# Designing an antibody against a DUF6504 domain-containing protein

The target, a DUF6504 domain-containing protein from Candidatus Hakubella thermalkaliphila: MGVALDLRRFVMGELIAENIEVTFEQRIGGKLPLAFRWRGEGYEIQKVLEVWEEHGLGKAPLRRPHWWQRRHRVHYIVKLEDGETYEIYWDRGSKKKDWTLLKRI

The starting antibody Fv, numbered sequentially along each chain: VH: EVQLVESGGGLVQPGGSLRLSCAASGFTFRYYSMSWVRQAPGKGLEWVANIEKNENKKYYLDSLKGRFTISRDNAKNSLYLQMNSLRAEDTAVYYCARPHIYNPHRLGPWGQGTLVTVSS VL: DIQMTQSPSSLSASVGDRVTITCRASQGDSDSFAWYQQKPGKAPKLLLYAASTLQSGVPSRFSGSGSGTDFTLTISSLQPEDFATYYCQQGSGGIITFGQGTKVEIK

Predicted complex (target, then binder):
Amino acid sequence: MGVALDLRRFVMGELIAENIEVTFEQRIGGKLPLAFRWRGEGYEIQKVLEVWEEHGLGKAPLRRPHWWQRRHRVHYIVKLEDGETYEIYWDRGSKKKDWTLLKRI
Amino acid sequence: EVQLVESGGGLVQPGGSLRLSCAASGFTFRYYSMSWVRQAPGKGLEWVANIEKNENKKYYLDSLKGRFTISRDNAKNSLYLQMNSLRAEDTAVYYCARPHIYNPHRLGPWGQGTLVTVSS
Amino acid sequence: DIQMTQSPSSLSASVGDRVTITCRASQGDSDSFAWYQQKPGKAPKLLLYAASTLQSGVPSRFSGSGSGTDFTLTISSLQPEDFATYYCQQGSGGIITFGQGTKVEIK
Repeated sequence: MGVALDLRRFVMGELIAENIEVTFEQRIGGKLPLAFRWRGEGYEIQKVLEVWEEHGLGKAPLRRPHWWQRRHRVHYIVKLEDGETYEIYWDRGSKKKDWTLLKRI
Repeated sequence: EVQLVESGGGLVQPGGSLRLSCAASGFTFRYYSMSWVRQAPGKGLEWVANIEKNENKKYYLDSLKGRFTISRDNAKNSLYLQMNSLRAEDTAVYYCARPHIYNPHRLGPWGQGTLVTVSS
Repeated sequence: DIQMTQSPSSLSASVGDRVTITCRASQGDSDSFAWYQQKPGKAPKLLLYAASTLQSGVPSRFSGSGSGTDFTLTISSLQPEDFATYYCQQGSGGIITFGQGTKVEIK
């Protein structure tokens, strides 16, 4: 069970890191993703398995960043219609609030 | 889990009317187009009608226009088919089907179907 | 009016046989093409979409090909659970049209 299993799970996903166009339902306290387009193809989200917020520094961290300079991402683990599991996120703190398909798990 | 449950089928005389319902659950109904497909006993599938998510656009098999009306109530997660001036050839199992969110021609999941029998 | 003609209308086959079903559309300007499987007493099940893309959970012995007006469904090695009726389906605009069906029976 040890640390090695956790590290392999962390590494086993296929990194994609591409922008996607997400169809979502706006809800109190967040967004429920329903489907997205990736490379011209549309995919239904069958199930949202996990949701969490990530707070981190941006691309080029300041020496002493202020709290308002931190990234606020909302991550989702989703099962798509192809039976595969993916991680997507959107950046709550960015001006565009773009969605990213981060990896295939 | 996504569920579609049809109801309202039964025996009706020629010239009569019947209203079918499809109760949807397990998904955000208002974001999807919805379809009716029928199948006469021992026969193939025949698409009946489609309604877009915003209720403004409806499509019908040409031979059914004027007799059948598709509608939806997004607050009740329900799809309807009003069938008027029924004929013996309308005897069929009627299925409710959910199109893909991005491709309205790709049908599934489907309900279990409800039987409509038009007979004297 | 778009018409979809499947061939054959029925066939008898044995487990392990290669089965080929064809579908011809009267017009070649469709927006989509799919294949469905239906077993007695059950609702249809999507097998393939976009002519050749397998739906999730569909075994790889199913394959599809074709474009324009001519489409083919192939089952490379028929299994006992594959005895069913198969329908092709075309979509154009707001309209959906099914083929008349092909019944695959035990020989």

None of these antibodies was made or tested, so every structure and binding effect here is a prediction.

## Round 1: heavy Phe32 and Ala101

With phenylalanine in place of heavy Tyr32 and alanine in place of heavy Ile101, computed binding went down sharply. No reliable complex emerged. Tyr32 had only grazed target Glu44, whereas Ile101, in CDR-H3, had rested against target Ala35 and Glu44 and hydrogen-bonded to Glu44 through its backbone. Alanine could keep that bond but would fill less space.

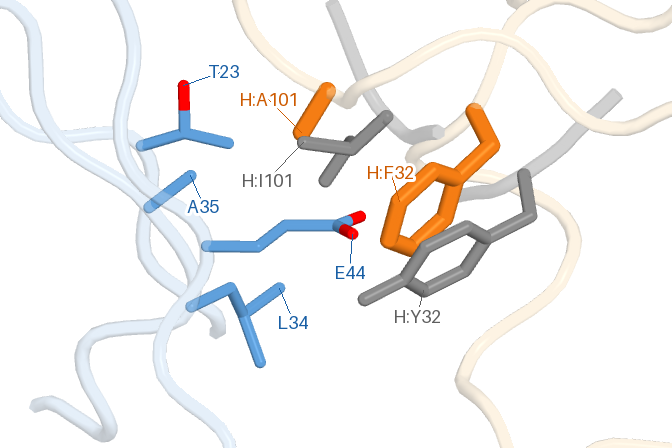
Heavy Ala101 and Phe32 near target Ala35 and Glu44, with old side chains gray, new ones orange and target residues blue. The close-ups each come from a single predicted structure, whose polar contacts are dashed; the text goes by what most predictions agree on, which may be fewer bonds.

## Round 2: heavy Ala28 and light Asn32

Alanine in place of heavy Thr28 and asparagine in place of light Ser32 were predicted to boost binding, and this design became the current lead. In CDR-H1, Ala28 gave up threonine's hydrogen bond and packing with target Glu25 but still touched target Leu34. Light position 32 had no lasting target contact either way, so the contacts leave the gain unexplained.

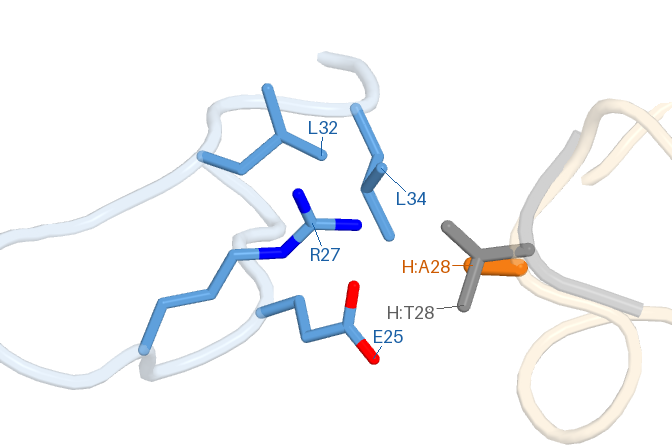
Heavy Ala28 near target Glu25 and Leu34.

## Round 3: heavy Phe32 and His102

Phenylalanine in place of heavy Tyr32 and histidine in place of heavy Tyr102 brought a large predicted loss. The complex could not be modelled with confidence. Tyr102 had lain across target Ala35, Phe36, Arg37 and Gly42, hydrogen-bonding to target Thr23 and the Phe36 backbone. The shorter histidine may not span that patch.

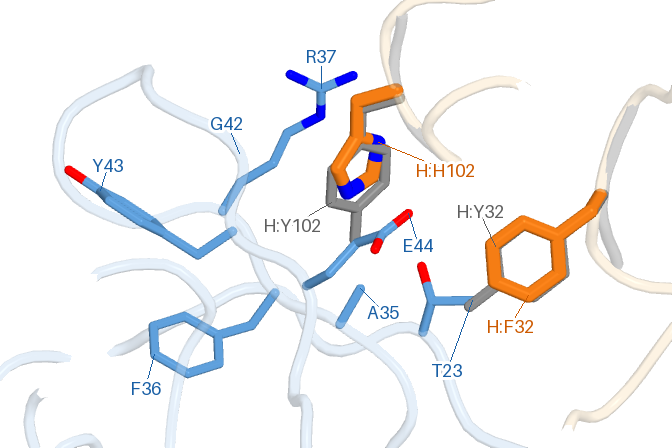
Heavy His102 and Phe32 laid onto the earlier pose, near target Thr23, Phe36 and Glu44.

## Round 4: heavy Trp28 and Asp31

A variant with tryptophan in place of heavy Ala28 and aspartate in place of heavy Tyr31 was expected to be a much weaker binder. Its position on the target was uncertain. Both original residues had touched target Leu34, and Tyr31 also leaned on target Glu25. Aspartate might repel that glutamate, and tryptophan might crowd the leucine.

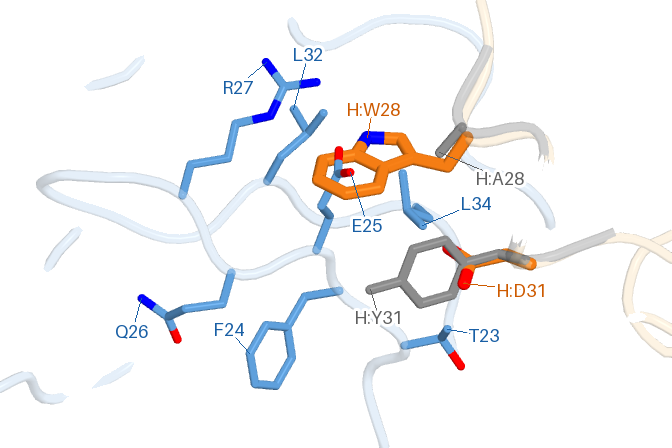
Heavy Asp31 and Trp28 laid onto the earlier pose, near target Glu25 and Leu34.

## Round 5: heavy Arg28 and Lys106

Computed binding went down with arginine in place of heavy Ala28 and lysine in place of heavy Arg106. Arg28 formed a salt bridge with target Glu25 and met target Leu32 and Leu34, but brought its positive charge close to target Arg27. Lys106 lacked the old salt bridge to target Glu81, and heavy Arg98 switched from target Glu44 to Glu81. The repulsion and reshuffling may have outweighed the new contacts.

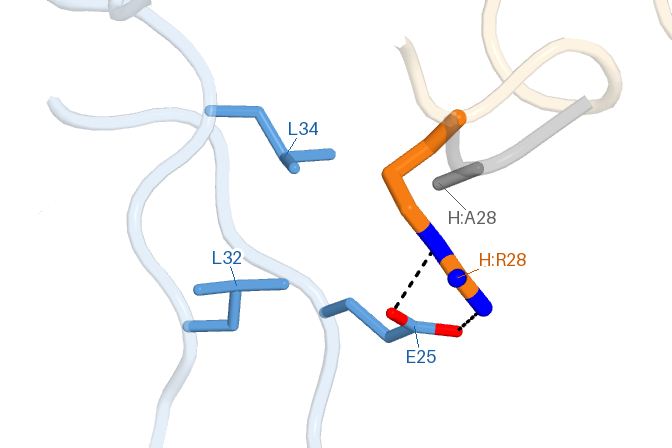
Heavy Arg28 near target Glu25, Leu32 and Leu34.

## Round 6: heavy Thr32 and light Asp56

Threonine in place of heavy Tyr32 and aspartate in place of light Ser56 were predicted to diminish binding greatly. No dependable structure resulted. Ser56, in CDR-L2, had sat against target Asp82, where another negative charge would probably be unwelcome. Losing the ring at heavy position 32 may also have mattered.

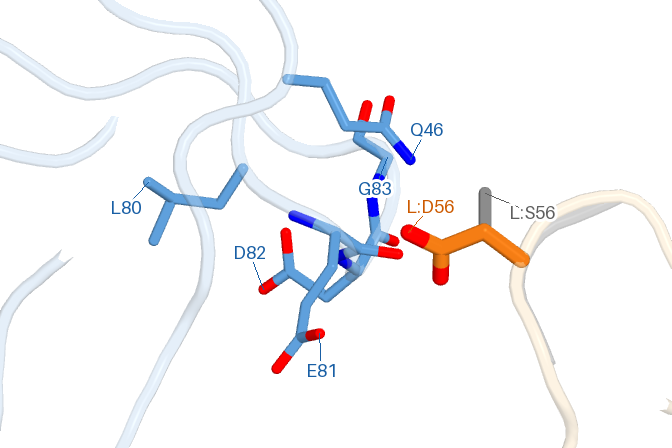
Light Asp56 laid onto the earlier pose, near target Glu81 and Asp82.

## Round 7: heavy Val28, Gly98 and Tyr101

In the heavy chain, valine in place of Ala28, glycine in place of Arg98 and tyrosine in place of Ile101 gave a steep predicted loss. The binding arrangement was unresolved. Glycine cannot supply Arg98's salt bridge to target Glu44, and tyrosine may fit poorly where isoleucine had met target Ala35.

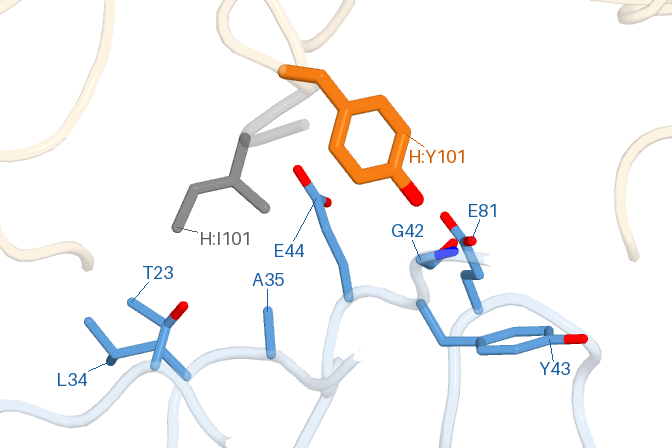
Heavy Tyr101 laid onto the earlier pose, near target Ala35 and Glu44.

## Round 8: heavy Gly28, Lys98 and Leu102

Computed binding fell a long way when the heavy chain took glycine in place of Ala28, lysine in place of Arg98 and leucine in place of Tyr102. Lys98 preserved the salt bridge to target Glu44, but Gly28 no longer touched target Leu34. Leu102 covered part of tyrosine's patch without the hydrogen bonds to target Thr23 and Phe36, suggesting that hydrophobic contact alone may not suffice there.

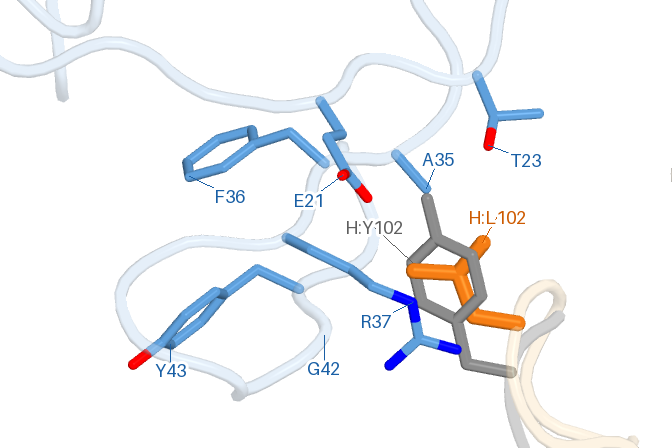
Heavy Leu102 near target Thr23, Ala35, Phe36 and Arg37.

## Round 9: heavy Ser28 and light Phe56

Serine in place of heavy Ala28 and phenylalanine in place of light Ser56 produced a predicted gain, and both were carried forward in the current lead. Serine's small hydroxyl-bearing side chain restored a hydrogen bond to target Glu25 while still touching target Leu34. The uncharged Phe56 ring extended the contact from target Asp82 to Gly83. Either could account for the gain.

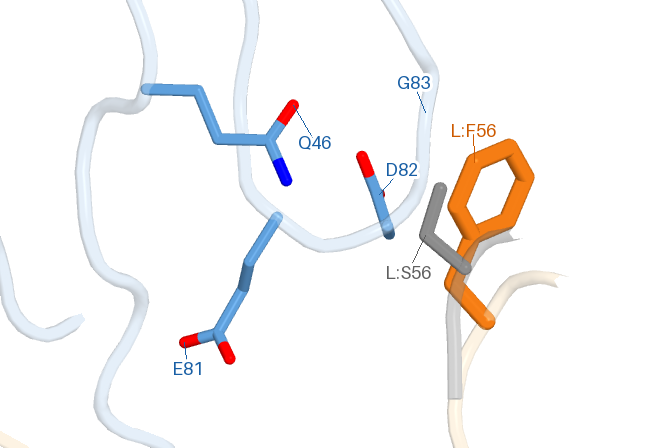
Light Phe56 near target Asp82 and Gly83.

## Round 10: heavy Arg32 and Ile99, light Thr95

Arginine in place of heavy Tyr32, isoleucine in place of heavy Pro99 and threonine in place of light Ile95 sent computed binding far down. Arg32 gained a salt bridge to target Glu44, while the other replacements changed little directly. However, heavy Arg106 lost its bridge to target Glu81, and heavy Tyr102 its hydrogen bond to the target Ala35 backbone. Removing the rigid proline may have unsettled CDR-H3.

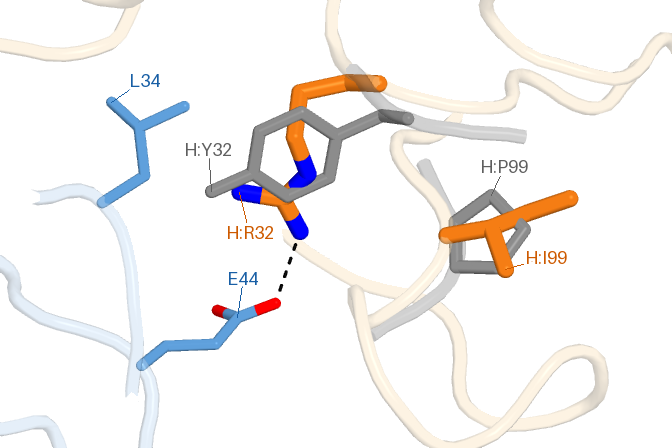
Heavy Arg32 and Ile99 near target Leu34 and Glu44.

## Round 11: heavy Asp31 and Lys106, light Tyr56

With aspartate in place of heavy Tyr31, lysine in place of heavy Arg106 and tyrosine in place of light Phe56, the antibody was expected to be a far weaker binder. It had no convincing placement. Aspartate again replaced a ring beside target Glu25 with a like charge, a plausible cause, though the other replacements could have contributed.

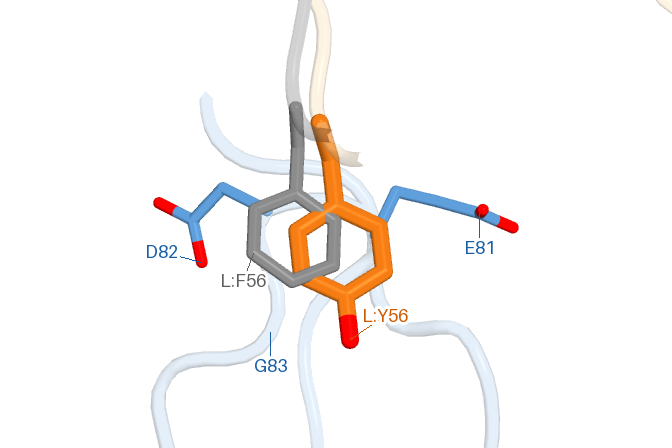
Light Tyr56 near target Glu81, Asp82 and Gly83.

## Round 12: heavy Met99 and Trp102, light Glu56

A large predicted loss followed methionine in place of heavy Pro99, tryptophan in place of heavy Tyr102 and glutamate in place of light Phe56. The modelled complex was unreliable. Tryptophan lacks tyrosine's hydroxyl, methionine may loosen the loop, and glutamate would bring negative charge toward target Asp82.

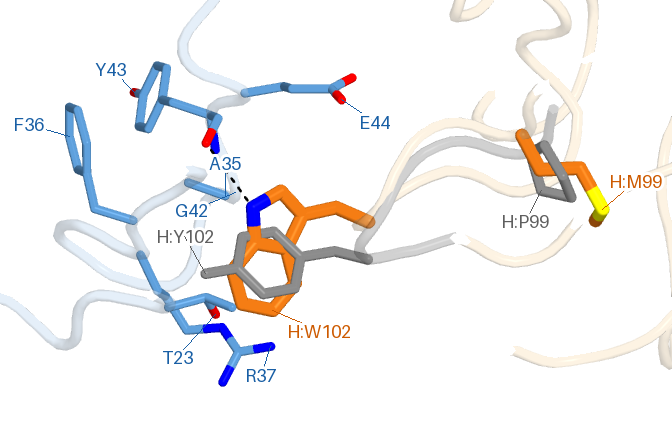
Heavy Trp102 and Met99 near target Thr23, Phe36 and Glu44.

## Round 13: heavy Phe31 and Gly102

Phenylalanine in place of heavy Tyr31 and glycine in place of heavy Tyr102 were predicted to diminish binding severely. No clear binding mode appeared. Phenylalanine retains a ring for target Leu34, so the likelier cause was glycine, which leaves no side chain to cover target Ala35, Phe36 and Arg37.

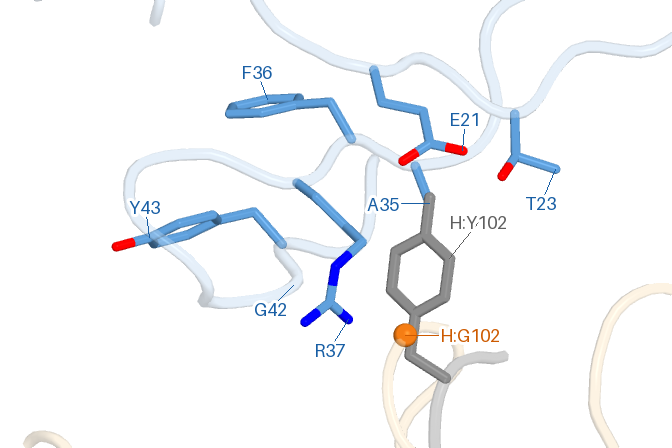
Heavy Gly102 near target Ala35, Phe36 and Arg37.

## Round 14: heavy Trp32 and Ser55, light Arg49

With tryptophan in place of heavy Tyr32, serine in place of heavy Glu55 and arginine in place of light Tyr49, computed binding went up, and the variant became the current lead. Trp32, like tyrosine, only brushed target Glu44, and Ser55 stayed clear of the target. The framework residue Arg49 just reached target Glu41. Light Phe56 gained contact with target Glu81, while heavy Arg106 lost its salt bridge there. These contacts explain little, though a more positive antibody may suit this acidic surface.

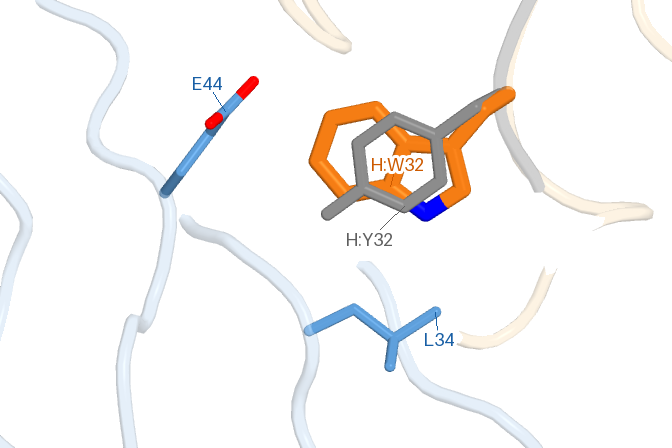
Heavy Trp32 near target Leu34 and Glu44.

## Round 15: heavy Arg100 and His101

Arginine in place of heavy His100 and histidine in place of heavy Ile101 yielded a predicted loss. Arg100 turned a hydrogen bond with target Glu81 into a salt bridge, and His101 added a hydrogen bond to target Glu44. Yet heavy Arg98 lost its bridge to Glu44, heavy Ser28 left target Leu34, and heavy Tyr102 lost its bond to the target Ala35 backbone. The new contacts apparently came at the expense of existing ones.

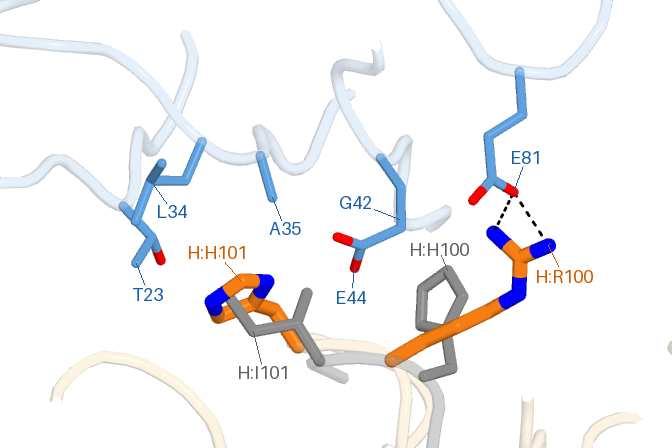
Heavy His101 and Arg100 near target Ala35, Glu44 and Glu81.

## Round 16: heavy Thr28, Phe31 and Gln102

Threonine in place of heavy Ser28, phenylalanine in place of heavy Tyr31 and glutamine in place of heavy Tyr102 lowered computed binding markedly. The docking position was left in doubt. Threonine had been accommodated in the starting design, so suspicion falls more on glutamine, which can hydrogen-bond but offers target Ala35 and Arg37 no flat ring.

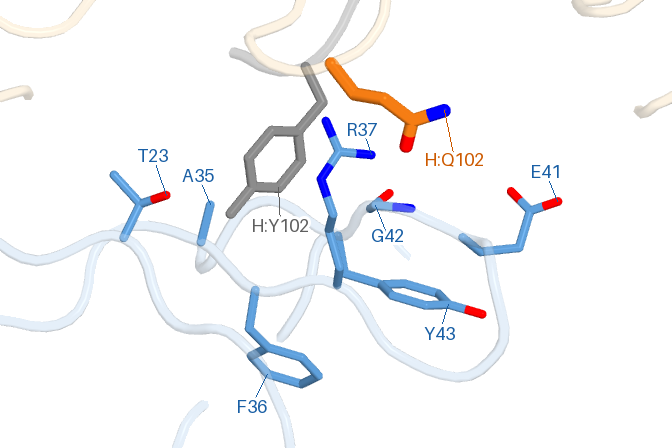
Heavy Gln102 laid onto the earlier pose, near target Thr23, Ala35 and Arg37.

## Round 17: heavy Ala31 and Thr99

The design with alanine in place of heavy Tyr31 and threonine in place of heavy Pro99 was expected to be a much weaker binder. Ala31 lost touch with target Glu25 and scarcely reached target Leu34. Thr99 skimmed target Glu44 as proline had, while light Phe56 lost contact with target Glu81. Reduced packing and a looser loop are both plausible causes.

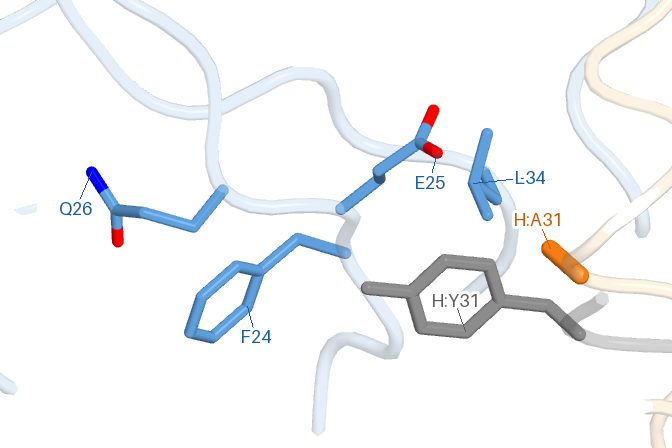
Heavy Ala31 near target Glu25 and Leu34.

## Round 18: heavy Arg28, Ala98 and Thr101

Arginine in place of heavy Ser28, alanine in place of heavy Arg98 and threonine in place of heavy Ile101 led to a large predicted loss. No trustworthy complex was obtained. Alanine cannot form a salt bridge with target Glu44, threonine offers target Ala35 less hydrophobic surface, and arginine may again have approached target Arg27.

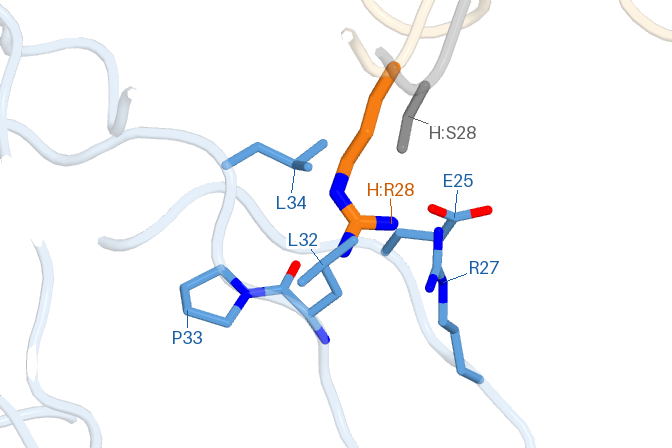
Heavy Arg28 laid onto the earlier pose, near target Glu25, Arg27 and Leu34.

## The final design

The best design came from round 14, carrying heavy Ser28, Trp32 and Ser55 with light Asn32, Arg49 and Phe56. Its interface was modelled with confidence, and it was expected to be a far stronger binder than the starting antibody.

Its sequence: VH: EVQLVESGGGLVQPGGSLRLSCAASGFSFRYWSMSWVRQAPGKGLEWVANIEKNSNKKYYLDSLKGRFTISRDNAKNSLYLQMNSLRAEDTAVYYCARPHIYNPHRLGPWGQGTLVTVSS VL: DIQMTQSPSSLSASVGDRVTITCRASQGDSDNFAWYQQKPGKAPKLLLRAASTLQFGVPSRFSGSGSGTDFTLTISSLQPEDFATYYCQQGSGGIITFGQGTKVEIK

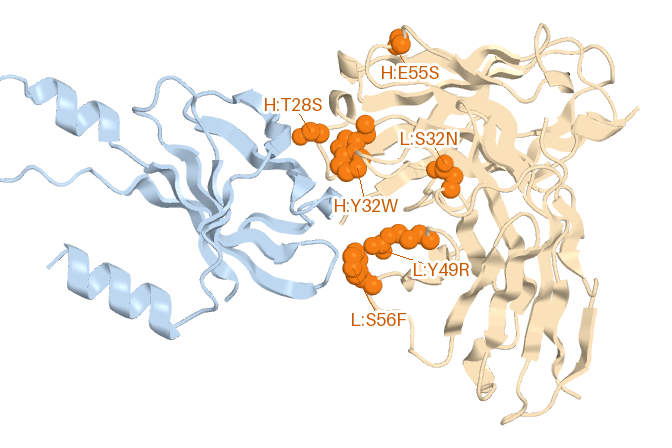
The final complex, with the target pale blue, the antibody pale orange and side chains that differ from the start as orange spheres.

## What this target wants from a binder

The predictions favor keeping CDR-H3 intact, although replacements always came in groups, so single-position preferences are inferences. Heavy Tyr102 supplies a ring and hydrogen bonds for the target strands around Thr23 and Ala35 to Arg37. Heavy Ile101 provides hydrophobic packing on target Ala35, heavy Arg98 a positive charge for target Glu44, and heavy His100 a hydrogen bond to target Glu81. Every variant that changed one of these, or heavy Pro99, had lower computed binding.

Around that core, the predictions favor tyrosine at heavy position 31 and a small side chain such as serine at heavy position 28, both facing target Glu25 and Leu34. Tryptophan suited heavy position 32, and an uncharged phenylalanine suited light position 56, against target Glu81 and Asp82. They disfavor acidic residues at heavy position 31 or light position 56, bulky or positive ones at heavy position 28, and new salt bridges that come at the cost of existing CDR-H3 contacts.